A helical minibinder against an Oceanospirillaceae dehydrogenase

The target was a dehydrogenase from Oceanospirillaceae, or possibly one domain of it: MTDFYTYHLNLMKLAYNNLIKQPPFNDPAISADDAEFLEQFEALTKGFEKNETWAYEEGQLILSRLVRAYPHLVHLVARDLFWLFGGDCLHHMADEELERFAELDEARAEAERKGEPFDYLSERTRRFN

The starting binder was a minibinder of 63 residues: SKEEIEEEREATRSEIRDNFRADYKAAIESGDATFEDYIEIKSDFIQDLREAKEDYKEALEEL

The two are predicted to dock like this:
């Protein structure tokens, strides 16, 4: 069983690990701006791991910067994270995709209200394919 | 006509997305929005899309 928190934390860690392997982040002469982006992404992951509220506000800004400054790397970040952080990130998502994520969130909220366990990974997998 | 219904659907969807962007930006700029405020803005946005989808279906059924 993989809960909502663990599922998204794992996706953030995976995204970071994939990003650092790509230009411009894998360059020994990395620019200050590019290094700052990686530091912000790492800080976001740590803030989310601690369940800090600021992480949700900063997450959409960081992902918006990814789309704007590093469009060739956007595919390395799971769509789930765009949904999670919201804001301008949701403009990159089709209505059908938004509805599937909303239904998944609604199902999780109902399970929580009933005091029932919710295997987020299994439910996400079932609803998206 | 079907073309008019599709044009209205697209205009409504664009307006809903623009309103969501404005609401989310306003929440960030206020400096005092809570996590619950962002959830509510996202929930309202999805409900607006659902209503627009239902209105579109009703318009098609009247053709």
């Amino acid at each position: 069983m993989t809960d909502f928190y663990t599922y998204h934390l794992n996706l953030m860690k995976l995204a970071y690990n994939n990003l650092i392997k790509q230009p411009p982040f894998n360059d020994p002469a990395i620019s200050a701006d590019d290094a700052e982006f990686l530091e912000q992404f790492e800080a976001l992951t740590k803030g989310f791991e601690k369940n800090e509220t600021w992480a949700y506000e900063e997450g959409q800004l960081i992902l918006s910067r990814l789309v704007r400054a590093y469009p060739h790397l956007v595919h390395l970040v799971a769509r789930d994270l765009f949904w999670l952080f919201g804001g301008d990130c949701l403009h990159h998502m089709a209505d059908e995709e938004l509805e599937r994520f909303a239904e998944l969130d609604e199902a999780r909220a109902e399970a929580e209200r009933k005091g029932e366990p919710f295997d987020y990974l299994s439910e996400r997998t079932r609803r998206f394919n | 006509s079907k073309e008019e219904i599709e044009e209205e659907r697209e205009a409504t969807r664009s307006e809903i997305r623009d309103n969501f962007r404005a609401d989310y930006k306003a929440a960030i700029e206020s400096g005092d929005a809570t996590f619950e405020d962002y959830i509510e803005i996202k929930s309202d946005f999805i409900q607006d899309l659902r209503e627009a989808k239902e209105d579109y279906k009703e318009a098609l059924e009247e053709l």

The site was largely helical. At its center, target W83, L84, F85, L90 and H91 flanked a short loop formed by G86 and G87. The target also offered a patch containing F4, Y56, E57 and Q60, and an acidic stretch in which D95, E99, E103, D105 and E106 surrounded L98 and A102. The binder met this surface with two helices joined by a loop.

All structures and binding outcomes described here came from computation rather than experiment. Each trial mutated the parent sequence, meaning the best design up to that point, and was compared with it.

Trial 1 made the mutation R21D in the binder's first helix, where the arginine had formed a salt bridge with target D88 and both packed against and hydrogen-bonded to H91. Under R21D, predicted affinity went up, and the variant became the parent sequence. The aspartate kept the H91 contacts but put a negative charge near D88, while binder R17 lost its salt bridge to target D95. These contacts did not explain the gain.

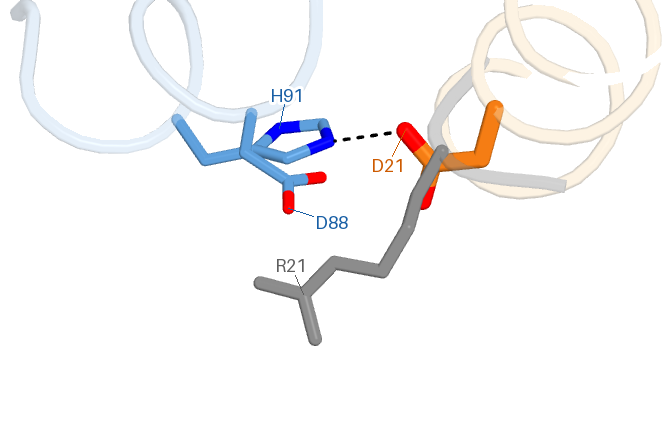
R21D beside target D88 and H91, with the old side chain in gray, the new one in orange and target residues in blue. Each close-up shows one of several predicted models, with close polar atoms joined by dashes; a bond that most other predictions lack is treated as absent in the text.

Trial 2 tested R13S/L49F. Binder R13 had formed a salt bridge with target D95, and L49 had only grazed target L98. Carrying both mutations, the binder was predicted to bind far worse than the parent sequence. It could not be placed reliably on the target, so the lost charge and the added bulk both remained possible causes.

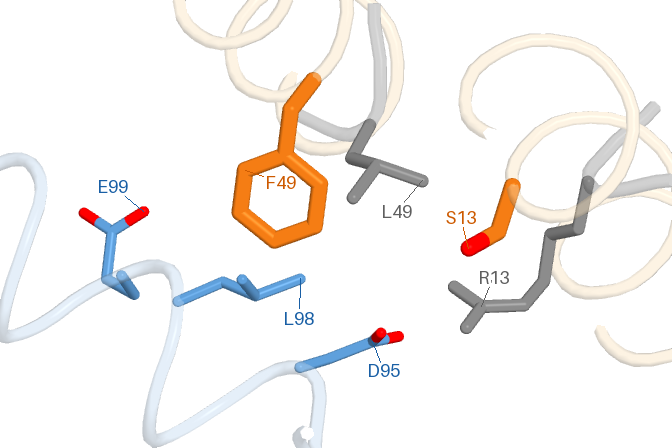
R13S/L49F with target D95, L98 and E99.

Trial 3 combined R13H/R17L/F20T/I46L. In the first helix, R13 had paired with target D95, R17 had rested on H91, and F20 had covered G87 and L90; in the second, I46 had packed against target W83, L98 and A102. The modelled variant appeared to bind far less strongly than the parent sequence. No dependable arrangement of the complex emerged, and the loss could not be assigned to any one mutation.

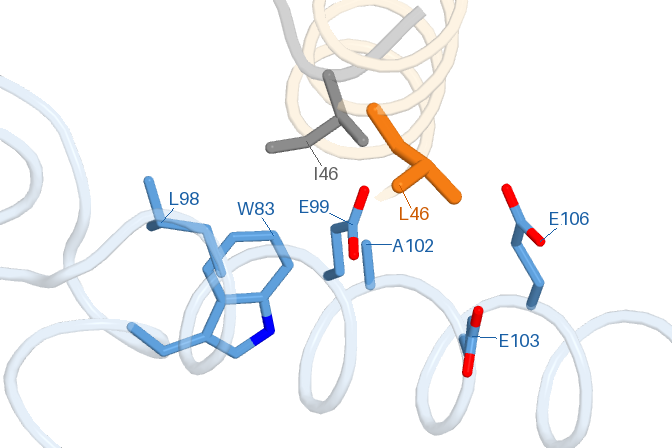
I46L among target W83, L98, E99 and A102.

Trial 4 introduced I28N late in the first helix, where the isoleucine had lain against target E57. The calculation gave reason to expect much stronger binding, and the mutation was kept. The asparagine still touched E57 and added a hydrogen bond to target Q60, while binder Y24 gained packing against target Q60 and F85. A small amide probably suited this polar patch better than a hydrocarbon did.

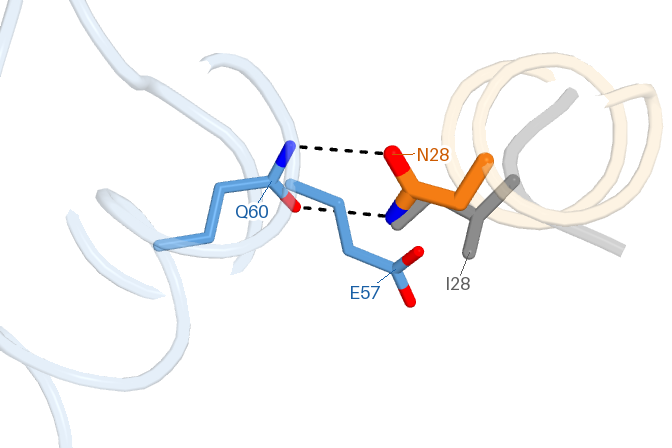
I28N beside target E57 and Q60.

Trial 5 made T34I/L49I. Binder T34, in the loop, had brushed target Y56, and L49 had brushed target L98. Under these mutations, predicted affinity held about steady, and the parent sequence was retained. Both isoleucines remained at the fringe of the interface, I34 by target Y56 and I49 by target D95 and L98, which probably explained their lack of effect.

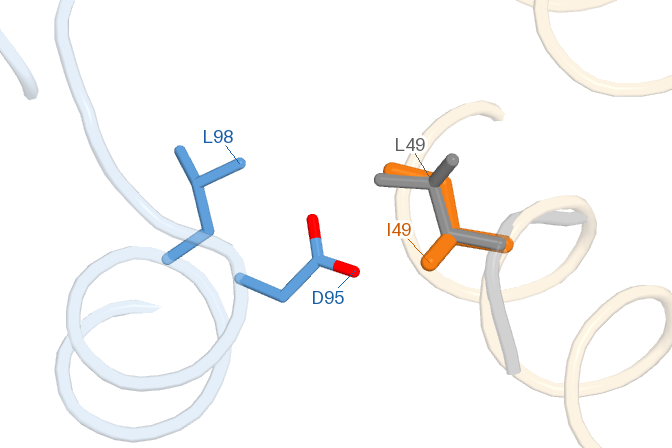
L49I near target D95 and L98.

Trial 6 tested G31V/E36Q/I39L/R50K. Binder G31 and I39 had lightly touched target T53 and R108, respectively, E36 had no lasting contact, and R50 had formed salt bridges with target E99 and E106. With this set, the binder was predicted to bind far worse than the parent sequence. K50 paired with target E103 instead, L39 stayed marginal, and V31 and Q36 made no consistent contact. The shifted salt bridge or the loss of a flexible loop glycine may have been responsible.

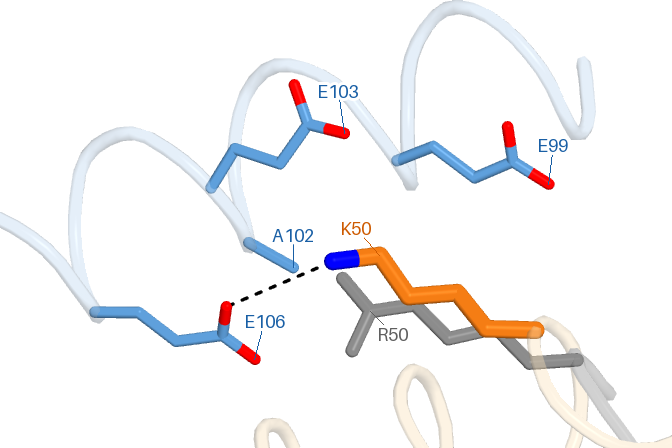
R50K with target E99, A102, E103 and E106.

Trial 7 placed F35Q/I46V in the second helix. F35 had packed against target F4, Y56 and L84, and I46 against target W83, L98 and A102. In the model, the variant seemed to bind more strongly than the parent sequence, and it was carried forward. Q35 stayed against target F4 and Y56 while hydrogen-bonding to Y5 and R108, and V46 kept the isoleucine's partners and added target E99. Either the polar bonds or a better fit of the smaller valine could have helped.

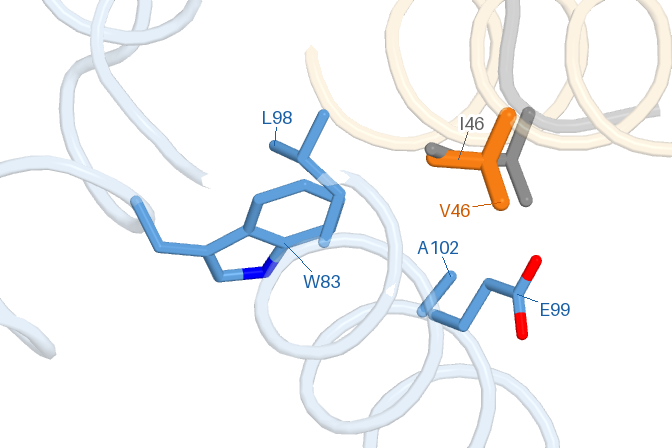
I46V among target W83, L98, E99 and A102.

Trial 8 made K42L in the second helix. The lysine had lain against target W83 and L90 and donated hydrogen bonds to the backbone of W83 and L84. The mutation was expected to make binding much weaker, and no reliable bound structure was obtained. Leucine offered hydrocarbon but no donor for backbone carbonyls, which suggested that the lysine's amino group helped to position the binder.

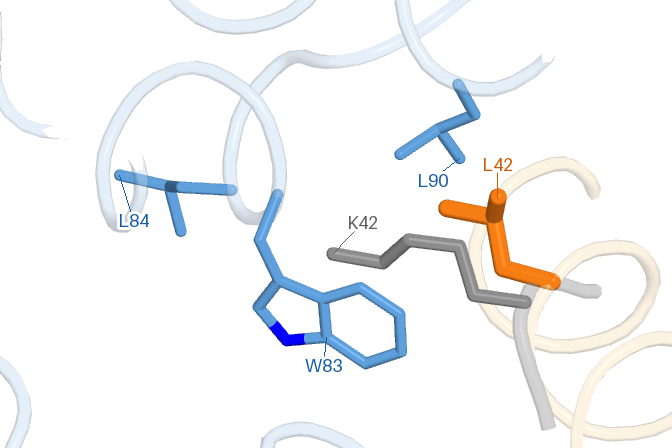
K42L beside target W83, L84 and L90.

Trial 9 combined F20G/D21N/K42E/V46I. Binder F20 had covered target G87, L90 and H91, D21 had bonded to H91, K42 had held the backbone of W83 and L84, and V46 had sat among W83, L98, E99 and A102. Under these mutations, computed affinity fell sharply. The binder's placement became uncertain, plausibly through loss of the ring at position 20 or charge reversal at position 42, although neither was isolated.

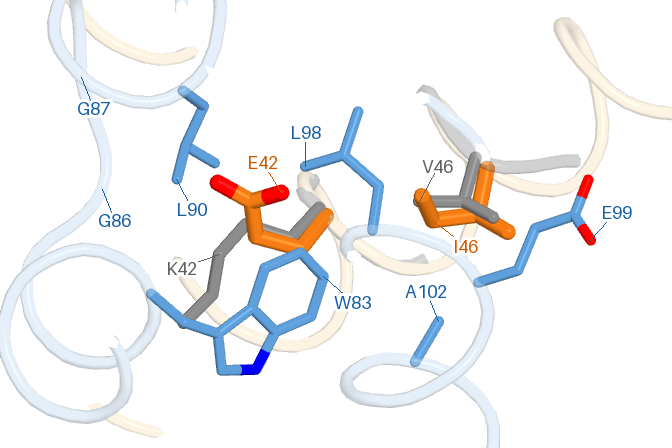
K42E/V46I, superimposed on the parent sequence's pose, with target W83, L90, L98 and A102.

Trial 10 tested R17Y/Q35H. R17 had leaned on target H91, while Q35 had packed against target F4 and Y56 and bonded to Y5 and R108. Carrying this pair, the binder was predicted to bind much like the parent sequence, which stayed in place. Y17 kept the H91 contact, and H35 packed against target F4, Y56 and L84 without the glutamine's hydrogen bonds. Either those bonds mattered little or the tyrosine offset their loss.

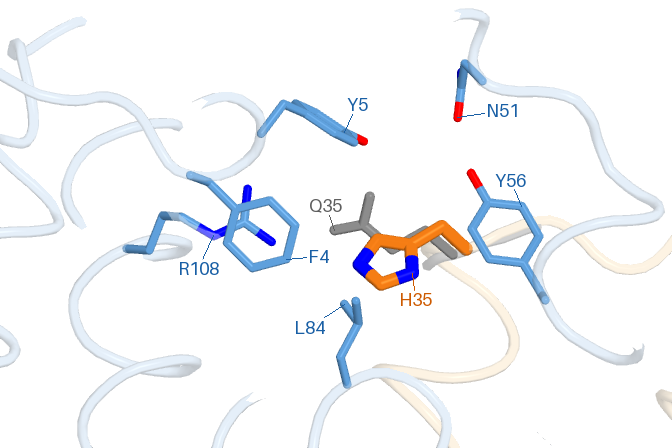
Q35H with target F4, Y5, Y56, L84 and R108.

Trial 11 made R17I alone, replacing the same arginine against target H91. The modelled variant seemed to bind less strongly than the parent sequence. Isoleucine still touched H91, but binder D21 and F45 no longer packed against that histidine. A short, branched side chain may have supported the arrangement around H91 less well than a longer one.

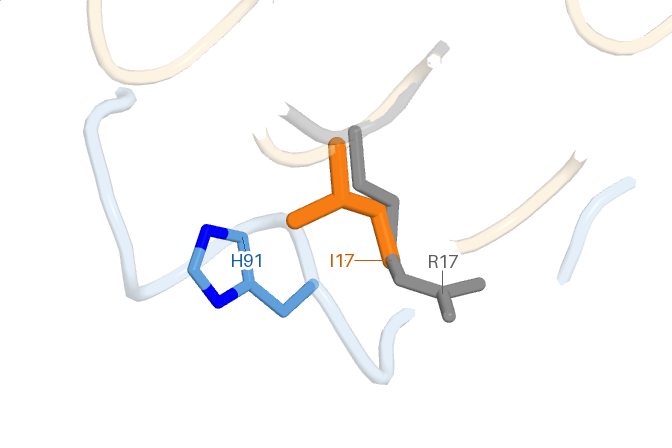
R17I beside target H91.

Trial 12 introduced N28W, replacing the asparagine that touched target E57 and hydrogen-bonded to Q60. There was reason to expect far weaker binding. The tryptophan lay against target E57 and L61 but made no bond to Q60, and binder Y24 lost its packing on target F85. The larger nonpolar surface apparently could not make up for these losses.

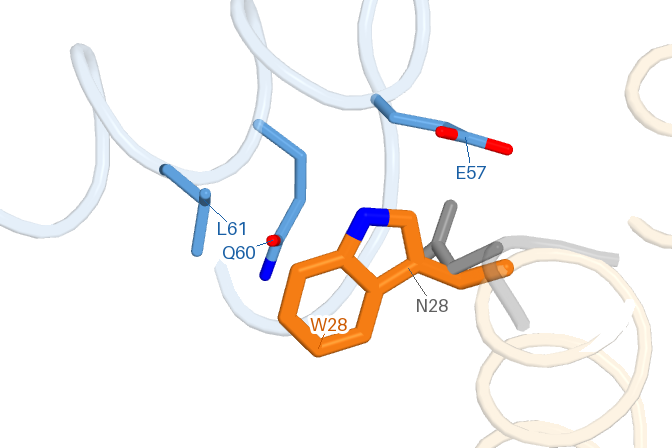
N28W with target E57, Q60 and L61.

Trial 13 tested N28L/Q35F, exchanging the amides that had bonded to target Q60 and to target Y5 and R108, respectively. Under this pair, predicted affinity dropped steeply. L28 packed against target E57 and F35 against target Y56, with those hydrogen bonds gone. The result fitted a preference for asparagine at position 28, though either mutation could have contributed.

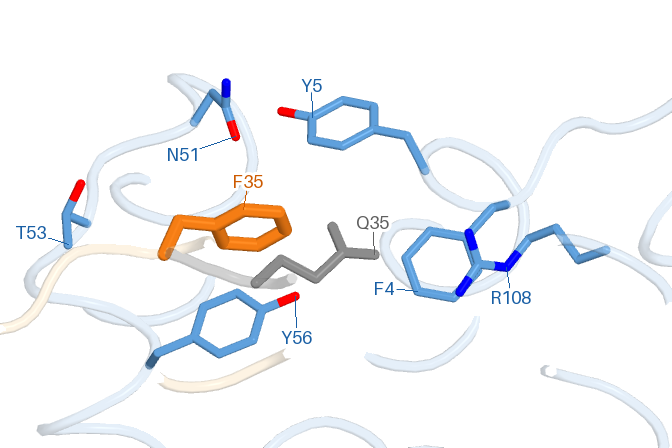
Q35F with target F4, Y5, Y56 and R108.

Trial 14 made N28Q, lengthening by one methylene the side chain that met target E57 and Q60. Carrying N28Q, the binder was predicted to bind far worse than the parent sequence. Glutamine kept the E57 contact but missed the hydrogen bond, and binder Y24 ceased to pack against target Q60 and F85. The site therefore seemed to require an amide of a particular reach, with polarity alone being insufficient.

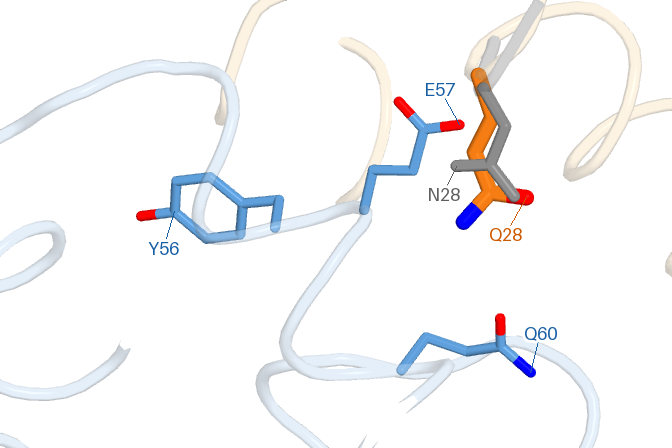
N28Q beside target Y56, E57 and Q60.

Trial 15 combined N28L/Q35F/F45M/R50K. N28 had bonded to target Q60 and Q35 to target Y5 and R108, while F45 had rested on target H91 and R50 had paired with E106. By computation, the variant bound far less strongly than the parent sequence. L28 and F35 offered only packing, M45 skimmed target L90 and L98, and K50 lay on target E99 and paired with E103. Binder R17 regained its salt bridge to target D95, but this did not rescue the design. The missing Q60 bond was again a likely contributor.

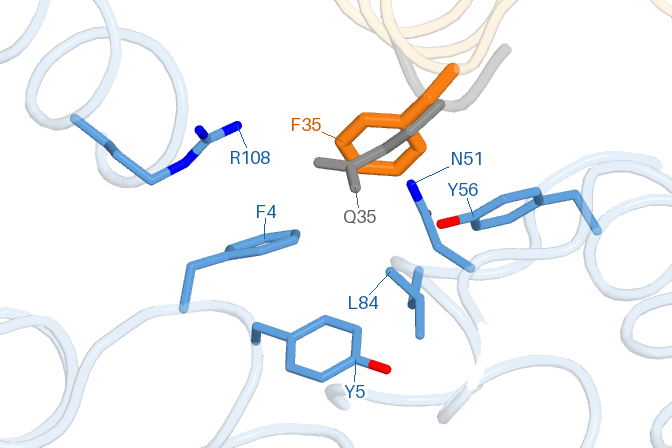
Q35F with target F4, Y5, Y56, L84 and R108.

Trial 16 tested R17Y/I39T/S43L/E62A. R17 had packed against target H91 and I39 against target D105; S43 had scarcely reached target E106, and binder E62 had no stable contact. The set was expected to make binding stronger, and it became the parent sequence. L43 now lay across target A102, D105 and E106, and binder F45 shifted from target H91 to L90 and L98. Y17 and T39 kept their predecessors' partners, and A62 stayed out of contact. The leucine's added packing was a plausible source of the gain, but no variant tested it alone.

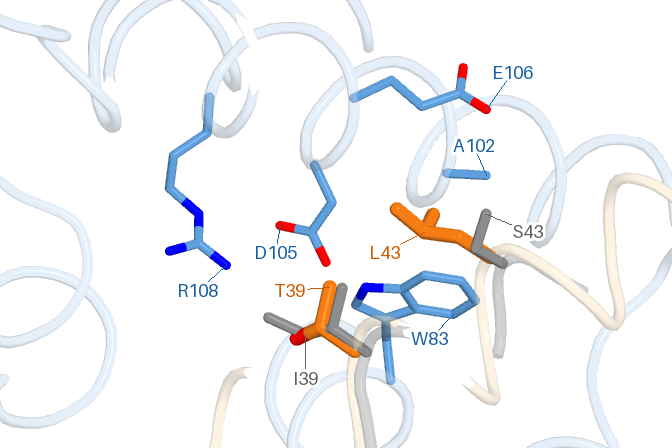
I39T/S43L with target W83, A102, D105, E106 and R108.

Trial 17 made A33G/K42V. Binder A33, in the loop, had grazed target T53, and K42 had bonded to the backbone of target W83 and L84. Under these mutations, predicted affinity went far down. Valine preserved the packing against target W83 and L90 but lost the hydrogen bonds. Although the glycine may have contributed, the result agreed with K42L in pointing to the lysine's amino group.

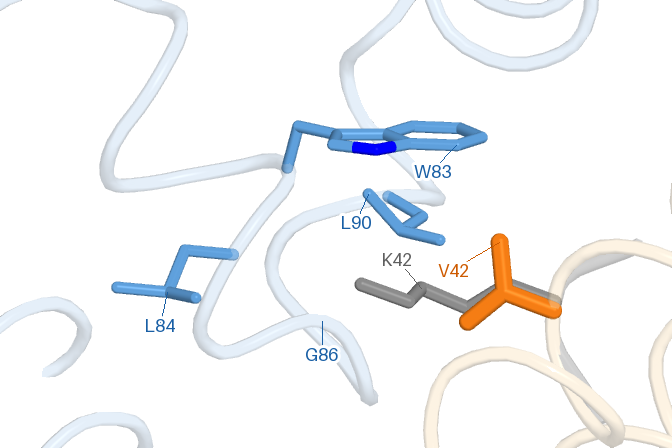
K42V beside target W83, L84, G86 and L90.

Trial 18 tested R13K/Y24K. R13 had paired with target D95, and Y24 had covered target Q60, F85, G86 and G87 while hydrogen-bonding to the F85 backbone. Carrying both lysines, the binder was predicted to bind worse than the parent sequence. K13 only brushed D95, and K24 kept the Q60 contact and formed a salt bridge with target D88. That ion pair apparently did not repay the combined loss of the D95 bridge and the tyrosine's fit over the glycine loop.

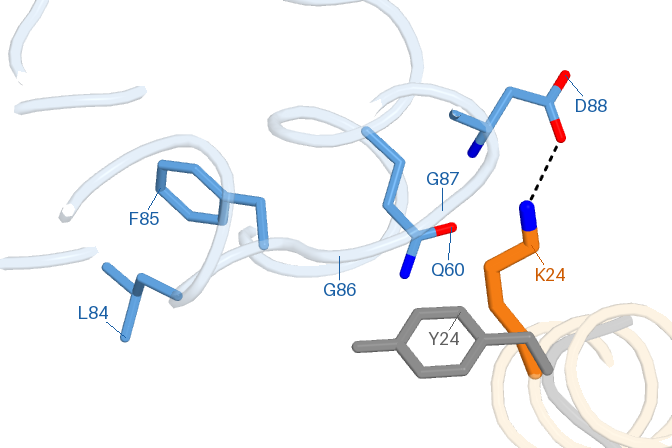
Y24K with target Q60, F85, G86, G87 and D88.

The best design overall came from trial 16 and carried R17Y/R21D/I28N/F35Q/I39T/S43L/I46V/E62A. Its interface was modelled with confidence, and it was predicted to bind far better than the starting binder.

Its sequence was: SKEEIEEEREATRSEIYDNFDADYKAANESGDATQEDYTEIKLDFVQDLREAKEDYKEALEAL

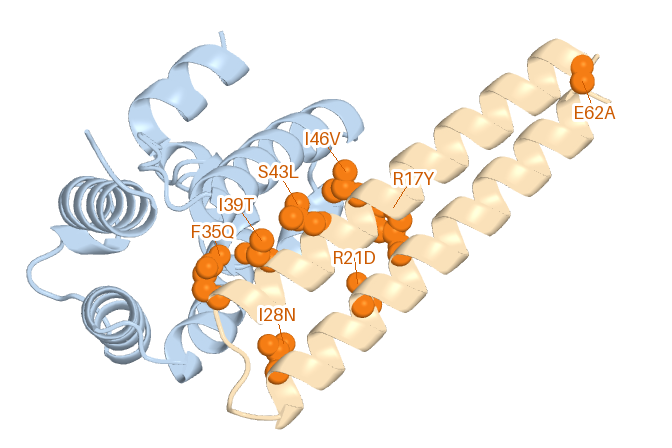
The final complex, with the target in pale blue, the binder in pale orange and side chains that differ from the start as orange spheres.

For this target, the predictions most clearly favored well-placed hydrogen bonds, from binder N28 to target Q60 and from binder K42 to the backbone of target W83 and L84. Around these, the preferred design kept aromatic F20, Y24 and F45 over the target's glycine loop, L90 and L98, and set aliphatic L43 and V46 near target A102. Binder R13 and R50 paired with the acidic stretch, and Q35 lay against target F4 and Y56. Support for these surrounding positions came only from combined mutations. Beside target H91, aspartate was favored over arginine at binder position 21, and arginine or tyrosine appeared acceptable at position 17.

The predictions argued against a longer or nonpolar side chain at binder position 28, loss of the lysine at 42, and isoleucine at 17. With less certainty, they also disfavored removing the central aromatic rings or replacing the arginines at 13 and 50, even with lysine.